# Designing a minibinder against a CdiI C-terminal domain-containing protein

A tryptophan on a β-strand was the landmark of this binding site. The target was a CdiI C-terminal domain-containing protein, or possibly one domain of it, from the thioautotrophic gill symbiont of Bathymodiolus thermophilus.

Target sequence: MLCVNFETAMVNQEFKGSIQIDDFYESFISSSFISKDKYMKQWKEGMELIKFENKSMIIVDYYGHDHKFEFCGVWWLLYKTKQKIMILNGWIPKTINGEKFSFDNWKNFIPDYEEYSDGGETSEWVTNLPPKPKVKQDSDKICLETLGRKRWPRPKGRYPFIE

Starting minibinder, 76 residues: VNLHAFDNVPPGISRDEFARMAVDAVADLSPAERREVLRQGVRPFIDIARGDGLSRDEARRDFMFRLEAIAEARAQ

This is the structural model for those sequences.
Amino acid sequence: MLCVNFETAMVNQEFKGSIQIDDFYESFISSSFISKDKYMKQWKEGMELIKFENKSMIIVDYYGHDHKFEFCGVWWLLYKTKQKIMILNGWIPKTINGEKFSFDNWKNFIPDYEEYSDGGETSEWVTNLPPKPKVKQDSDKICLETLGRKRWPRPKGRYPFIE
Amino acid sequence: VNLHAFDNVPPGISRDEFARMAVDAVADLSPAERREVLRQGVRPFIDIARGDGLSRDEARRDFMFRLEAIAEARAQ
Repeated sequence: MLCVNFETAMVNQEFKGSIQIDDFYESFISSSFISKDKYMKQWKEGMELIKFENKSMIIVDYYGHDHKFEFCGVWWLLYKTKQKIMILNGWIPKTINGEKFSFDNWKNFIPDYEEYSDGGETSEWVTNLPPKPKVKQDSDKICLETLGRKRWPRPKGRYPFIE
Repeated sequence: VNLHAFDNVPPGISRDEFARMAVDAVADLSPAERREVLRQGVRPFIDIARGDGLSRDEARRDFMFRLEAIAEARAQ
């Protein structure tokens, strides 16, 4: 399962959440600049989009533009080839292809893989979708159905989708 | 742009020391150049911060906070 949720625990007027990618779990903090409902709507739409498109995103934290820092948030980018998905964590640039990033128009800002990968193995995950994956919501948790990594006779570690 | 700004990071460097190096590395750069150099600094910073028990998202927030605080202190 690829899941993203808010937790009941909260810190200093900010939301606490978690992302799950199969057996991987990690916490995050979301700025209250965006409401919980807007984050969760974006998560659900992002997971629905990857069923039909080859790229999408999950926005876990959004700072906006009213500050000097060169980035406006944190995303988990999704890239699909066939039913294989690569997932990348990164900062959201304030400007993409000459346009100011907008949370409400996030679908227009999904970058190509090579432009925005800022990690190596520590910021990249791989999983697989079933033929007709479902998106489920249970309270503050949004999940996309996944099969996990397939076993290969001779695995090459991580699989770049661009090969 | 300096693609080697973080090639010679001392072993055992702290998050604060690394953030000060990053502010120095981008001090005279254009906004676009600053973005590229800071993006390159994220990976080594995350490695330090995860050694201190932070998640990736916590590390990114911590890096941003330190960069802004150091830059503000130097502007005074």

The binder met that tryptophan, target Trp91, and its surroundings with its second and third helices and the loop between them. All structures and effects on binding described here came from a predictive model, not from experiments.

## Trial 1: Arg60Ile and Met64Ser

In the binder's third helix, Arg60 hydrogen-bonded to target Asn89 and lay against Val74, Gly90 and Trp91, while Met64 touched target Tyr63 and Phe69. The Arg60Ile and Met64Ser variant's predicted affinity decreased from that of the start. It could not be placed reliably on the target. Lost hydrogen bonds, lost hydrophobic packing or both may have been responsible.

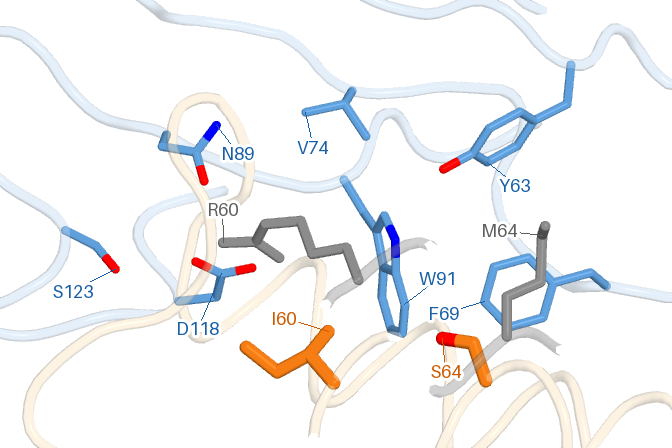
Arg60Ile and Met64Ser overlaid on the earlier pose near target Tyr63, Asn89 and Trp91, with old side chains gray, new ones orange and target residues blue. Here and below, any dashes link polar atoms that lie close in one sampled model; the text follows the consensus of the predictions, so the two can differ.

## Trial 2: Arg34Phe and Leu38Ile

In the binder's second helix, Arg34 formed a salt bridge with target Glu70, and Leu38 grazed target Glu70, Phe71 and Trp91. Judged against the start, the variant's modelled hold was neither firmer nor looser, and it was not kept. Phe34 met target Phe69, and Ile38 settled against target Phe69, Phe71 and Trp91. New packing perhaps offset the lost salt bridge.

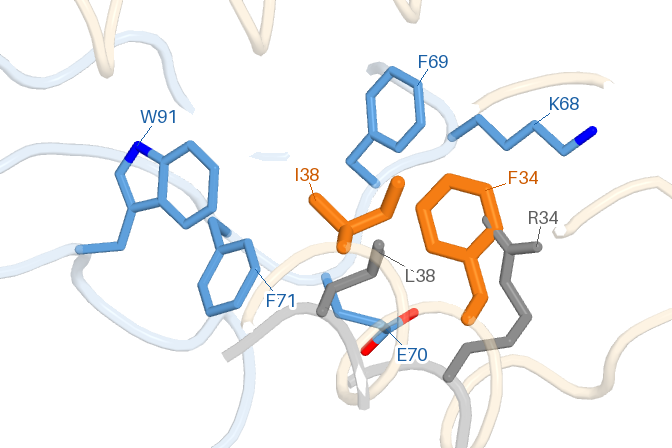
Arg34Phe and Leu38Ile beside target Phe69, Glu70, Phe71 and Trp91.

## Trial 3: Leu38Arg and Asp57Trp

Binder Leu38 only brushed the target, whereas Asp57, in the third helix, touched target Phe28 and hydrogen-bonded to Asn89. Once both were replaced, binding was expected to decrease. No dependable pose emerged. Tryptophan may have crowded the target's strands, or arginine may have suited its aromatic surroundings poorly.

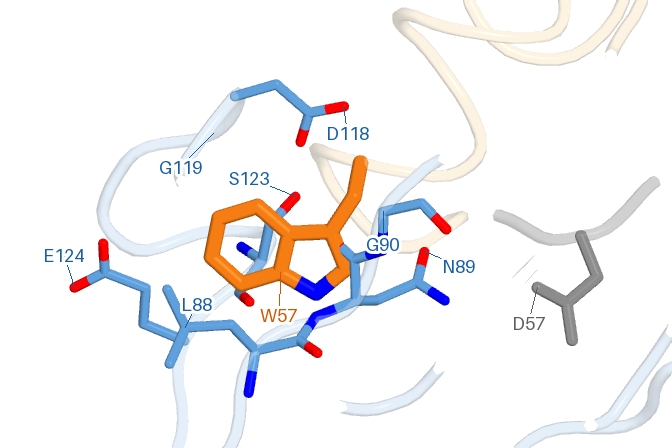
Asp57Trp overlaid on the earlier pose near target Asn89, Gly90 and Asp118.

## Trial 4: Arg61Phe and Glu68Gln

Binder Arg61 formed salt bridges with target Glu14 and Asp61 and hydrogen-bonded to the target's Ile29 backbone. Farther along the third helix, Glu68 touched target Phe69. The predicted change in binding was a decrease. The variant's placement was uncertain, but phenylalanine's inability to pair with the acidic side chains offered a plausible reason.

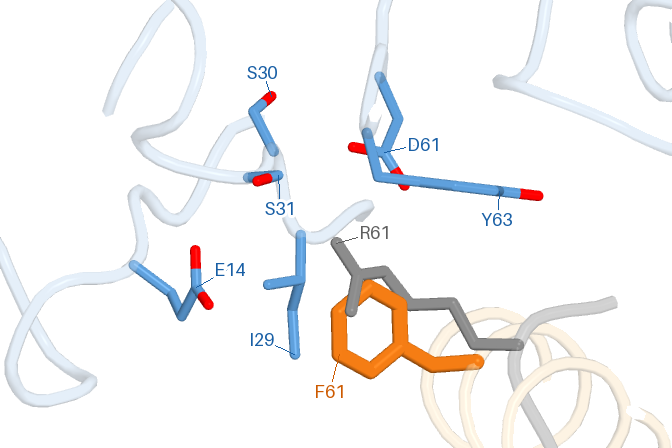
Arg61Phe near target Glu14, Ile29 and Asp61.

## Trial 5: Arg43His and Pro44Ile

In the binder's second helix, Arg43 skimmed the target loop from Asp118 to Gly120, and Pro44 had no lasting target contact. The variant showed far better predicted binding and became the best design so far.

His43 only grazed target Gly120 and Ile44 gained no partner, so their contacts did not explain the gain. Proline lacks the backbone NH needed for helical hydrogen bonding, and removing it may have steadied the helix, although neither substitution was tried alone.

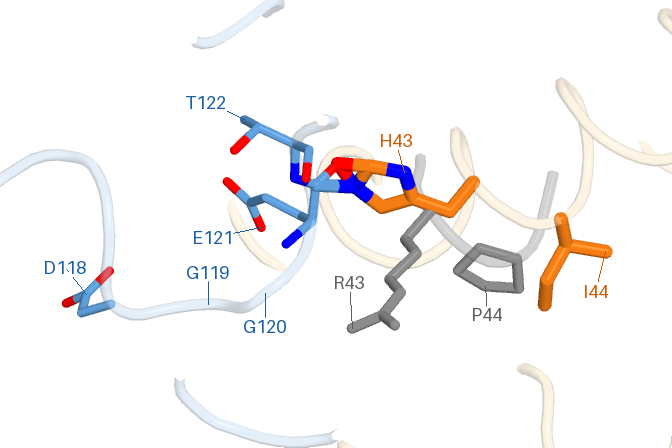
Arg43His and Pro44Ile beside target Asp118 through Thr122.

## Trial 6: Arg34Trp and Met64Tyr

Binder Arg34 now lay against target Phe69, near the like charge of Lys68, while still paired with Glu70. Binder Met64 sat in an aromatic cluster of target Tyr63, His67, Phe69 and Phe71. With Arg34Trp and Met64Tyr, the computed hold loosened.

Trp34 kept only the contact with target Phe69. Tyr64 reached target Trp91 and hydrogen-bonded to the backbones of Phe69 and Phe71. Those bonds may not have repaid the cost of taking a hydroxyl out of water.

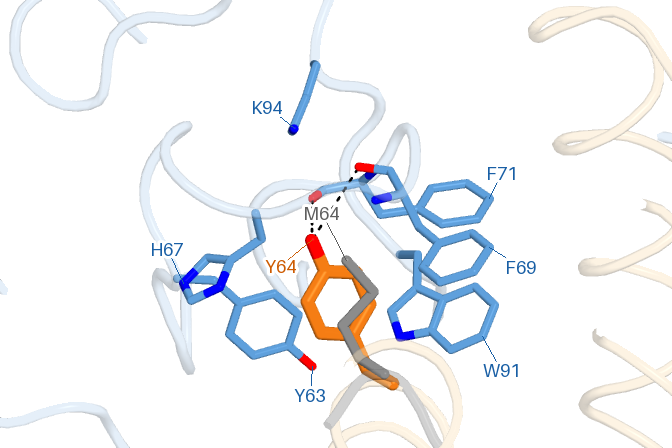
Met64Tyr among target Tyr63, His67, Phe69, Phe71 and Trp91.

## Trial 7: Arg34Leu and Arg39Ala

Binder Arg34 paired with target Glu70, and Arg39, on the same helix, rested on target Phe71. The variant's predicted affinity decreased sharply. No trustworthy pose was found. Removing both arginines might have weakened attraction to an acidic surface, but the cause remained unclear.

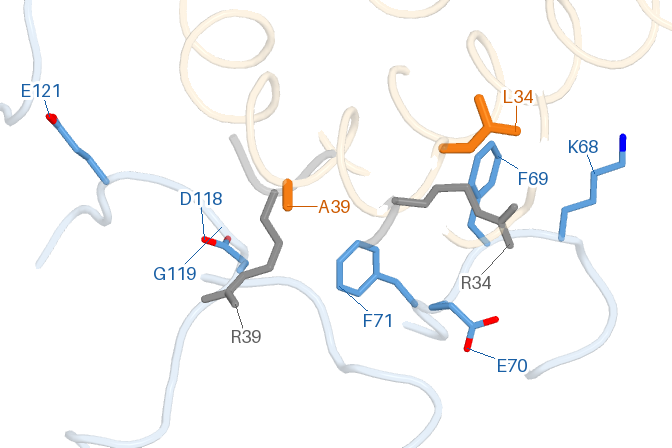
Arg34Leu and Arg39Ala near target Glu70, Phe71 and Asp118.

## Trial 8: Pro31Lys and Arg39Tyr

Early in the binder's second helix, Pro31 touched target Glu70, while Arg39 lay on target Phe71. Judged against the best design so far, the variant's modelled hold was firmer, and both substitutions were carried forward.

Lys31 still touched target Glu70. Tyr39 spread across target Phe71, Trp91 and Asp118 and hydrogen-bonded to the Trp91 backbone. A ring with a polar tip seemed well matched to that mixed surface, but replacing another helical proline could also have supplied the gain.

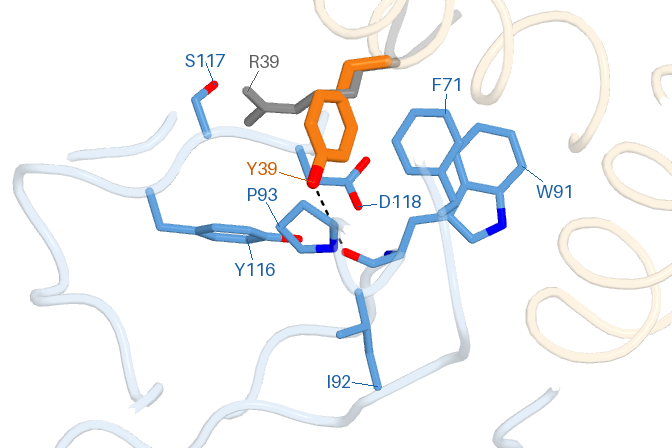
Arg39Tyr beside target Phe71, Trp91 and Asp118.

## Trial 9: Arg61Ala and Phe65Trp

Binder Arg61 bridged target Glu14 and Asp61, touched Ile29 and hydrogen-bonded to Ser31. Binder Phe65, a turn away, had no consistent partner. Once both were replaced, binding was expected to decrease greatly. The pose was unresolved. As in trial 4, losing the salt bridges was the likely cost, though the larger ring could have contributed.

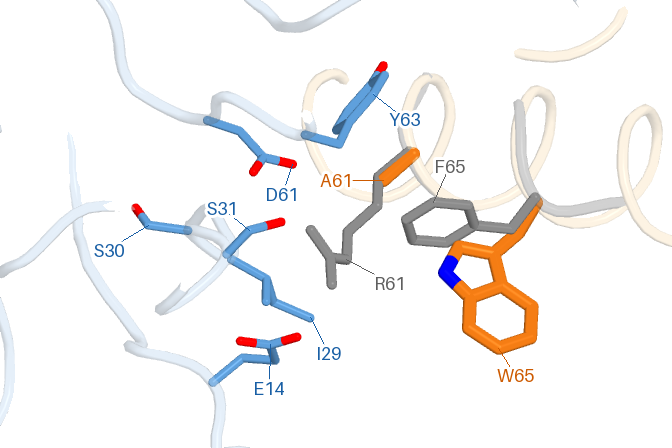
Arg61Ala and Phe65Trp overlaid on the earlier pose near target Glu14, Asp61 and Tyr63.

## Trial 10: Asp57Thr and Met64Phe

Binder Asp57 hydrogen-bonded to target Trp76 and Asn89 but sat near the like charge of Glu26. Binder Met64 occupied the aromatic cluster. The predicted change in binding was an increase, making this variant the best design so far.

Thr57 hydrogen-bonded to target Glu26 and Asn89 and fitted against Phe28 and Val74, and binder Glu58 gained contact with target Ser27 and Phe28. Phe64 kept methionine's partners. Relief of charge repulsion, ring-to-ring packing or both probably helped.

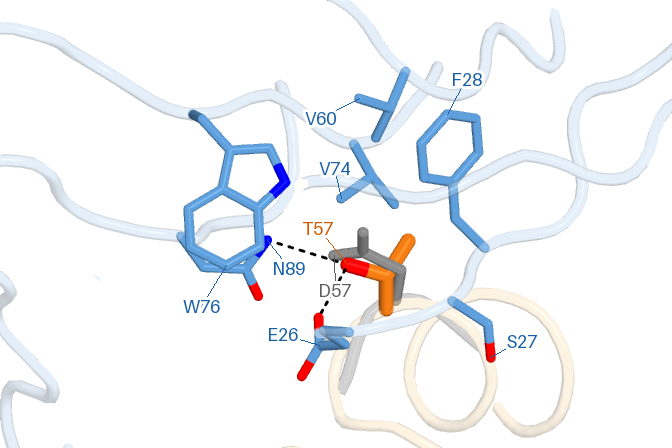
Asp57Thr among target Glu26, Phe28, Val74, Trp76 and Asn89.

## Trial 11: Lys31Tyr and Glu58His

Binder Lys31 touched target Glu70, and binder Glu58 hydrogen-bonded to target Ser27 while resting on Phe28. The variant showed far poorer predicted binding. Tyr31 stayed on target Glu70, but His58 shifted to target Ile29, and binder Tyr39 lost its hydrogen bond to target Trp91. The missing hydrogen bonds may have accounted for part of the drop.

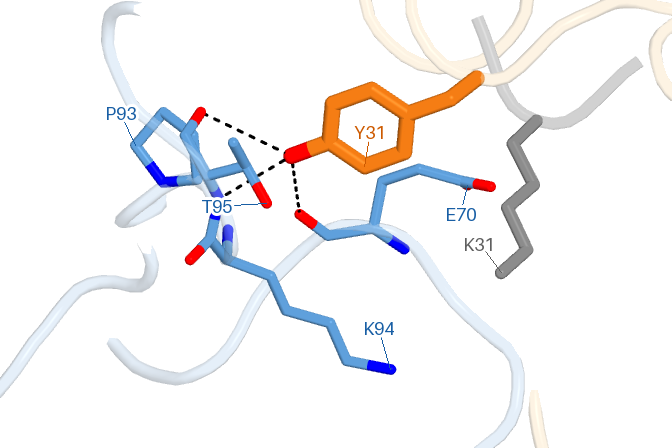
Lys31Tyr near target Glu70, Pro93, Lys94 and Thr95.

## Trial 12: Arg35Lys and Ser55Arg

Binder Arg35 lay across target Glu70, Phe71 and Pro93 and hydrogen-bonded to the Thr95 backbone. In the binder's loop, Ser55 touched target Glu26 and bonded to the Ser27 backbone. With Arg35Lys and Ser55Arg, the computed hold loosened greatly.

No reliable placement was obtained. Arginine may have been too bulky where serine approached the strand, and lysine may have lacked the reach of Arg35.

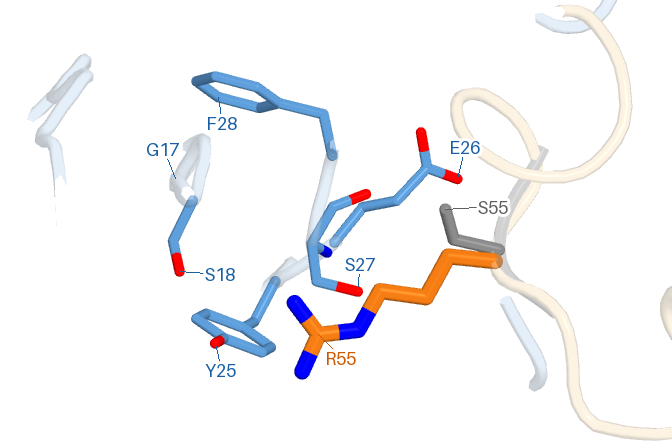
Ser55Arg overlaid on the earlier pose near target Glu26, Ser27 and Phe28.

## Trial 13: Arg34Gln and Phe64Trp

Binder Arg34 paired with target Glu70, and Phe64 spanned the aromatic cluster. The variant's predicted affinity decreased steeply. Gln34 merely brushed target Phe69, while Trp64 retained target Tyr63 and His67 but lost Phe69 and Phe71. The larger ring probably fitted the cluster less well, although the salt bridge disappeared too.

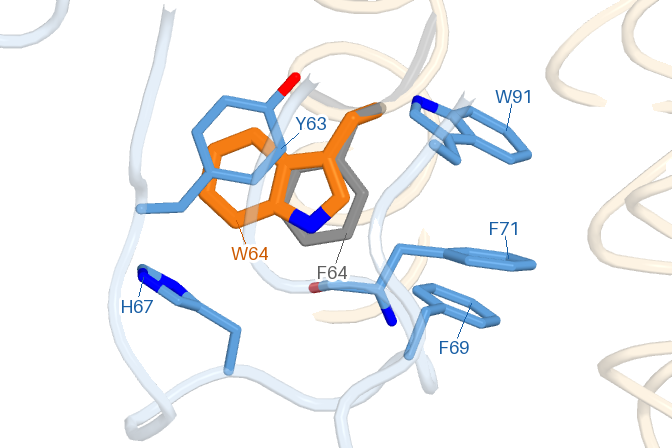
Phe64Trp near target Tyr63, His67, Phe69 and Phe71.

## Trial 14: Tyr39Gly and Arg50Ala

Binder Tyr39 covered target Phe71, Trp91 and Asp118, while Arg50, late in the second helix, had no stable contact. Judged against the best design so far, the variant's modelled hold was about the same, and it was not adopted.

Gly39 scarcely reached the target, but binder Gln40 gained contact with target Gly119. Tyrosine's extensive contacts were apparently dispensable, or their loss was offset, which argued against crediting trial 8 to tyrosine alone.

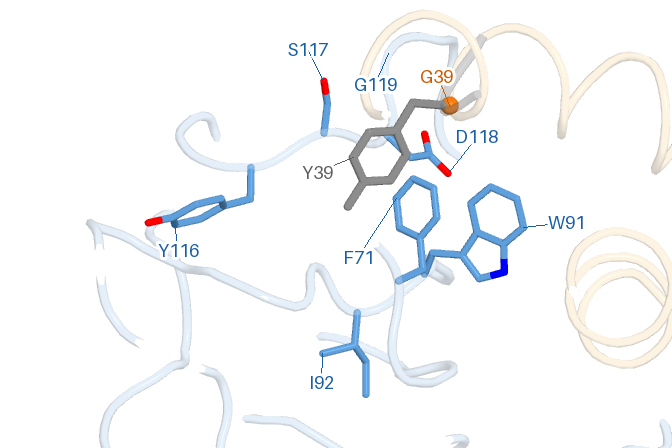
Tyr39Gly beside target Phe71, Trp91, Asp118 and Gly119.

## Trial 15: Arg34Ala and Val42Phe

Binder Arg34 engaged target Phe69 and Glu70, and Val42, on the same helix, touched target Trp91. Once both were replaced, binding was expected to stay level, so neither substitution was kept.

Ala34 lost contact, Phe42 remained on target Trp91, and binder Phe64 also reached that ring. Either the salt bridge mattered little or new packing compensated, so earlier losses could not simply be blamed on replacing Arg34.

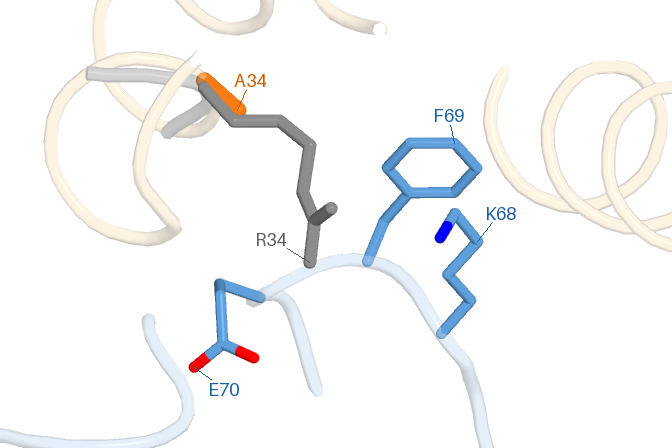
Arg34Ala beside target Lys68, Phe69 and Glu70.

## Trial 16: Arg56Pro and Arg60Leu

At the start of the binder's third helix, Arg56 formed a salt bridge and a backbone hydrogen bond with target Glu26. Binder Arg60 lay on target Trp91, hydrogen-bonded to Asn89 and paired with Asp118. The predicted change in binding was a large decrease.

Pro56 touched target Glu26, Arg158 and Tyr159, and Leu60 touched target Trp91 and Tyr159. Such packing apparently could not replace the arginines' polar interactions.

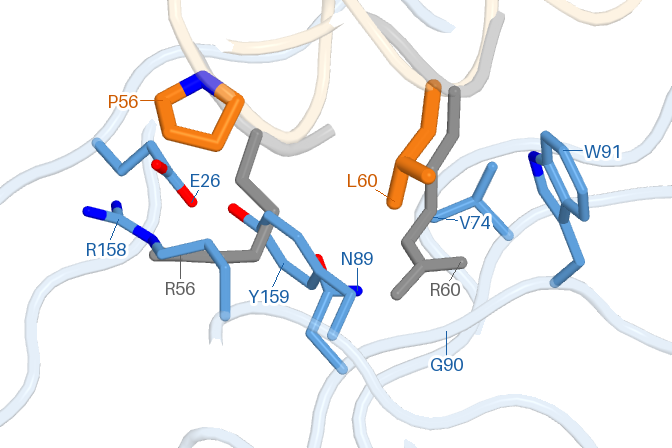
Arg56Pro and Arg60Leu near target Glu26, Asn89, Trp91 and Tyr159.

## Trial 17: Arg50Lys and Leu67Phe

Binder Arg50 had no regular target partner, and Leu67, in the third helix, rested on target Phe69. The variant showed poorer predicted binding. Lys50 remained free, and Phe67 still touched target Phe69, but binder Arg34 lost its contact with that ring. The added bulk may have disturbed neighboring packing, though the contacts gave no clear explanation.

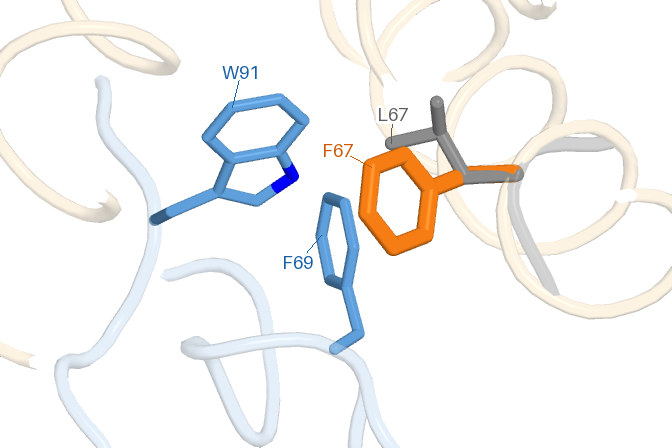
Leu67Phe near target Phe69 and Trp91.

## Trial 18: His43Arg and Phe64Gly

Binder His43 by now hydrogen-bonded to target Asp118 and touched Gly120, while binder Phe64 filled the aromatic cluster. With His43Arg and Phe64Gly, the computed hold loosened sharply. Arg43 bonded to the backbone of target Asp118, but Gly64 only skimmed target Phe69 and Trp91. Emptying the cluster and placing flexible glycine in a helix were likely costs, and losing histidine may have added to them.

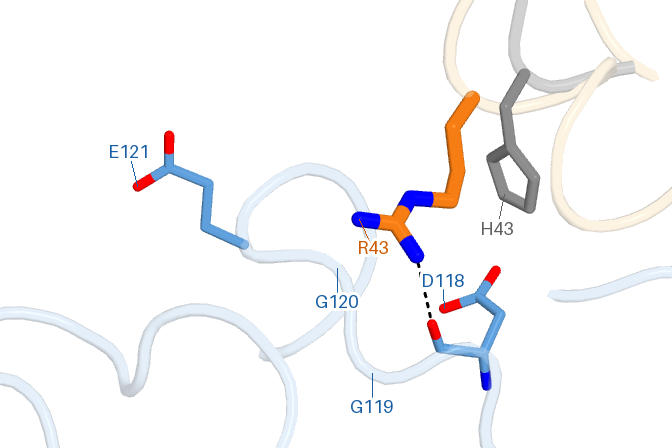
His43Arg beside target Asp118 through Glu121.

## The resulting design

The overall best design came from trial 10 and was predicted to bind far better than the start. It carried Pro31Lys, Arg39Tyr, Arg43His, Pro44Ile, Asp57Thr and Met64Phe.

Final sequence: VNLHAFDNVPPGISRDEFARMAVDAVADLSKAERREVLYQGVHIFIDIARGDGLSRTEARRDFFFRLEAIAEARAQ

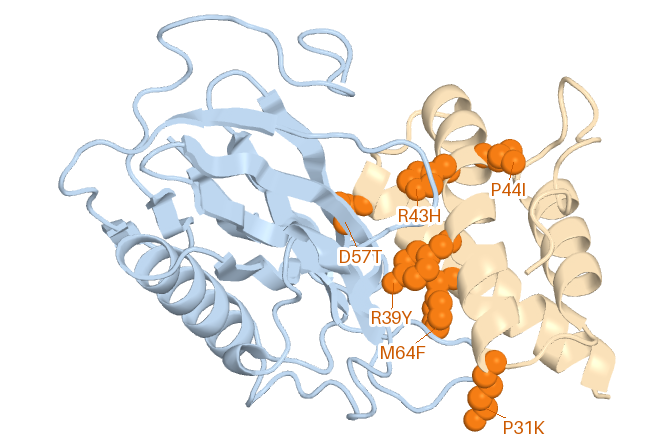
The final complex, with the target pale blue, the binder pale orange and side chains that differ from the start as orange spheres.

## What this target wanted from a binder

Because substitutions came in pairs, preferences at single positions remained inferences. The predictions favored arginines on the binder's third helix: Arg56 for target Glu26, Arg60 for target Asn89, Trp91 and Asp118, and Arg61 for target Glu14 and Asp61. Near target Glu26 and Ser27, they favored small, uncharged hydrogen-bonding residues at binder positions 55 and 57, with glutamate at 58. The target's aromatic cluster was best served by phenylalanine at binder position 64, with leucine at 67.

In the binder's second helix, the predictions favored keeping Arg35, placing histidine at 43 and replacing the prolines at 31 and 44. Positions 34 and 39 seemed more negotiable than their contacts suggested.

The predictions argued against nonpolar replacements for the third helix's interface arginines, bulky residues at binder positions 55 and 57, and a tiny, hydroxyl-bearing or oversized residue at 64.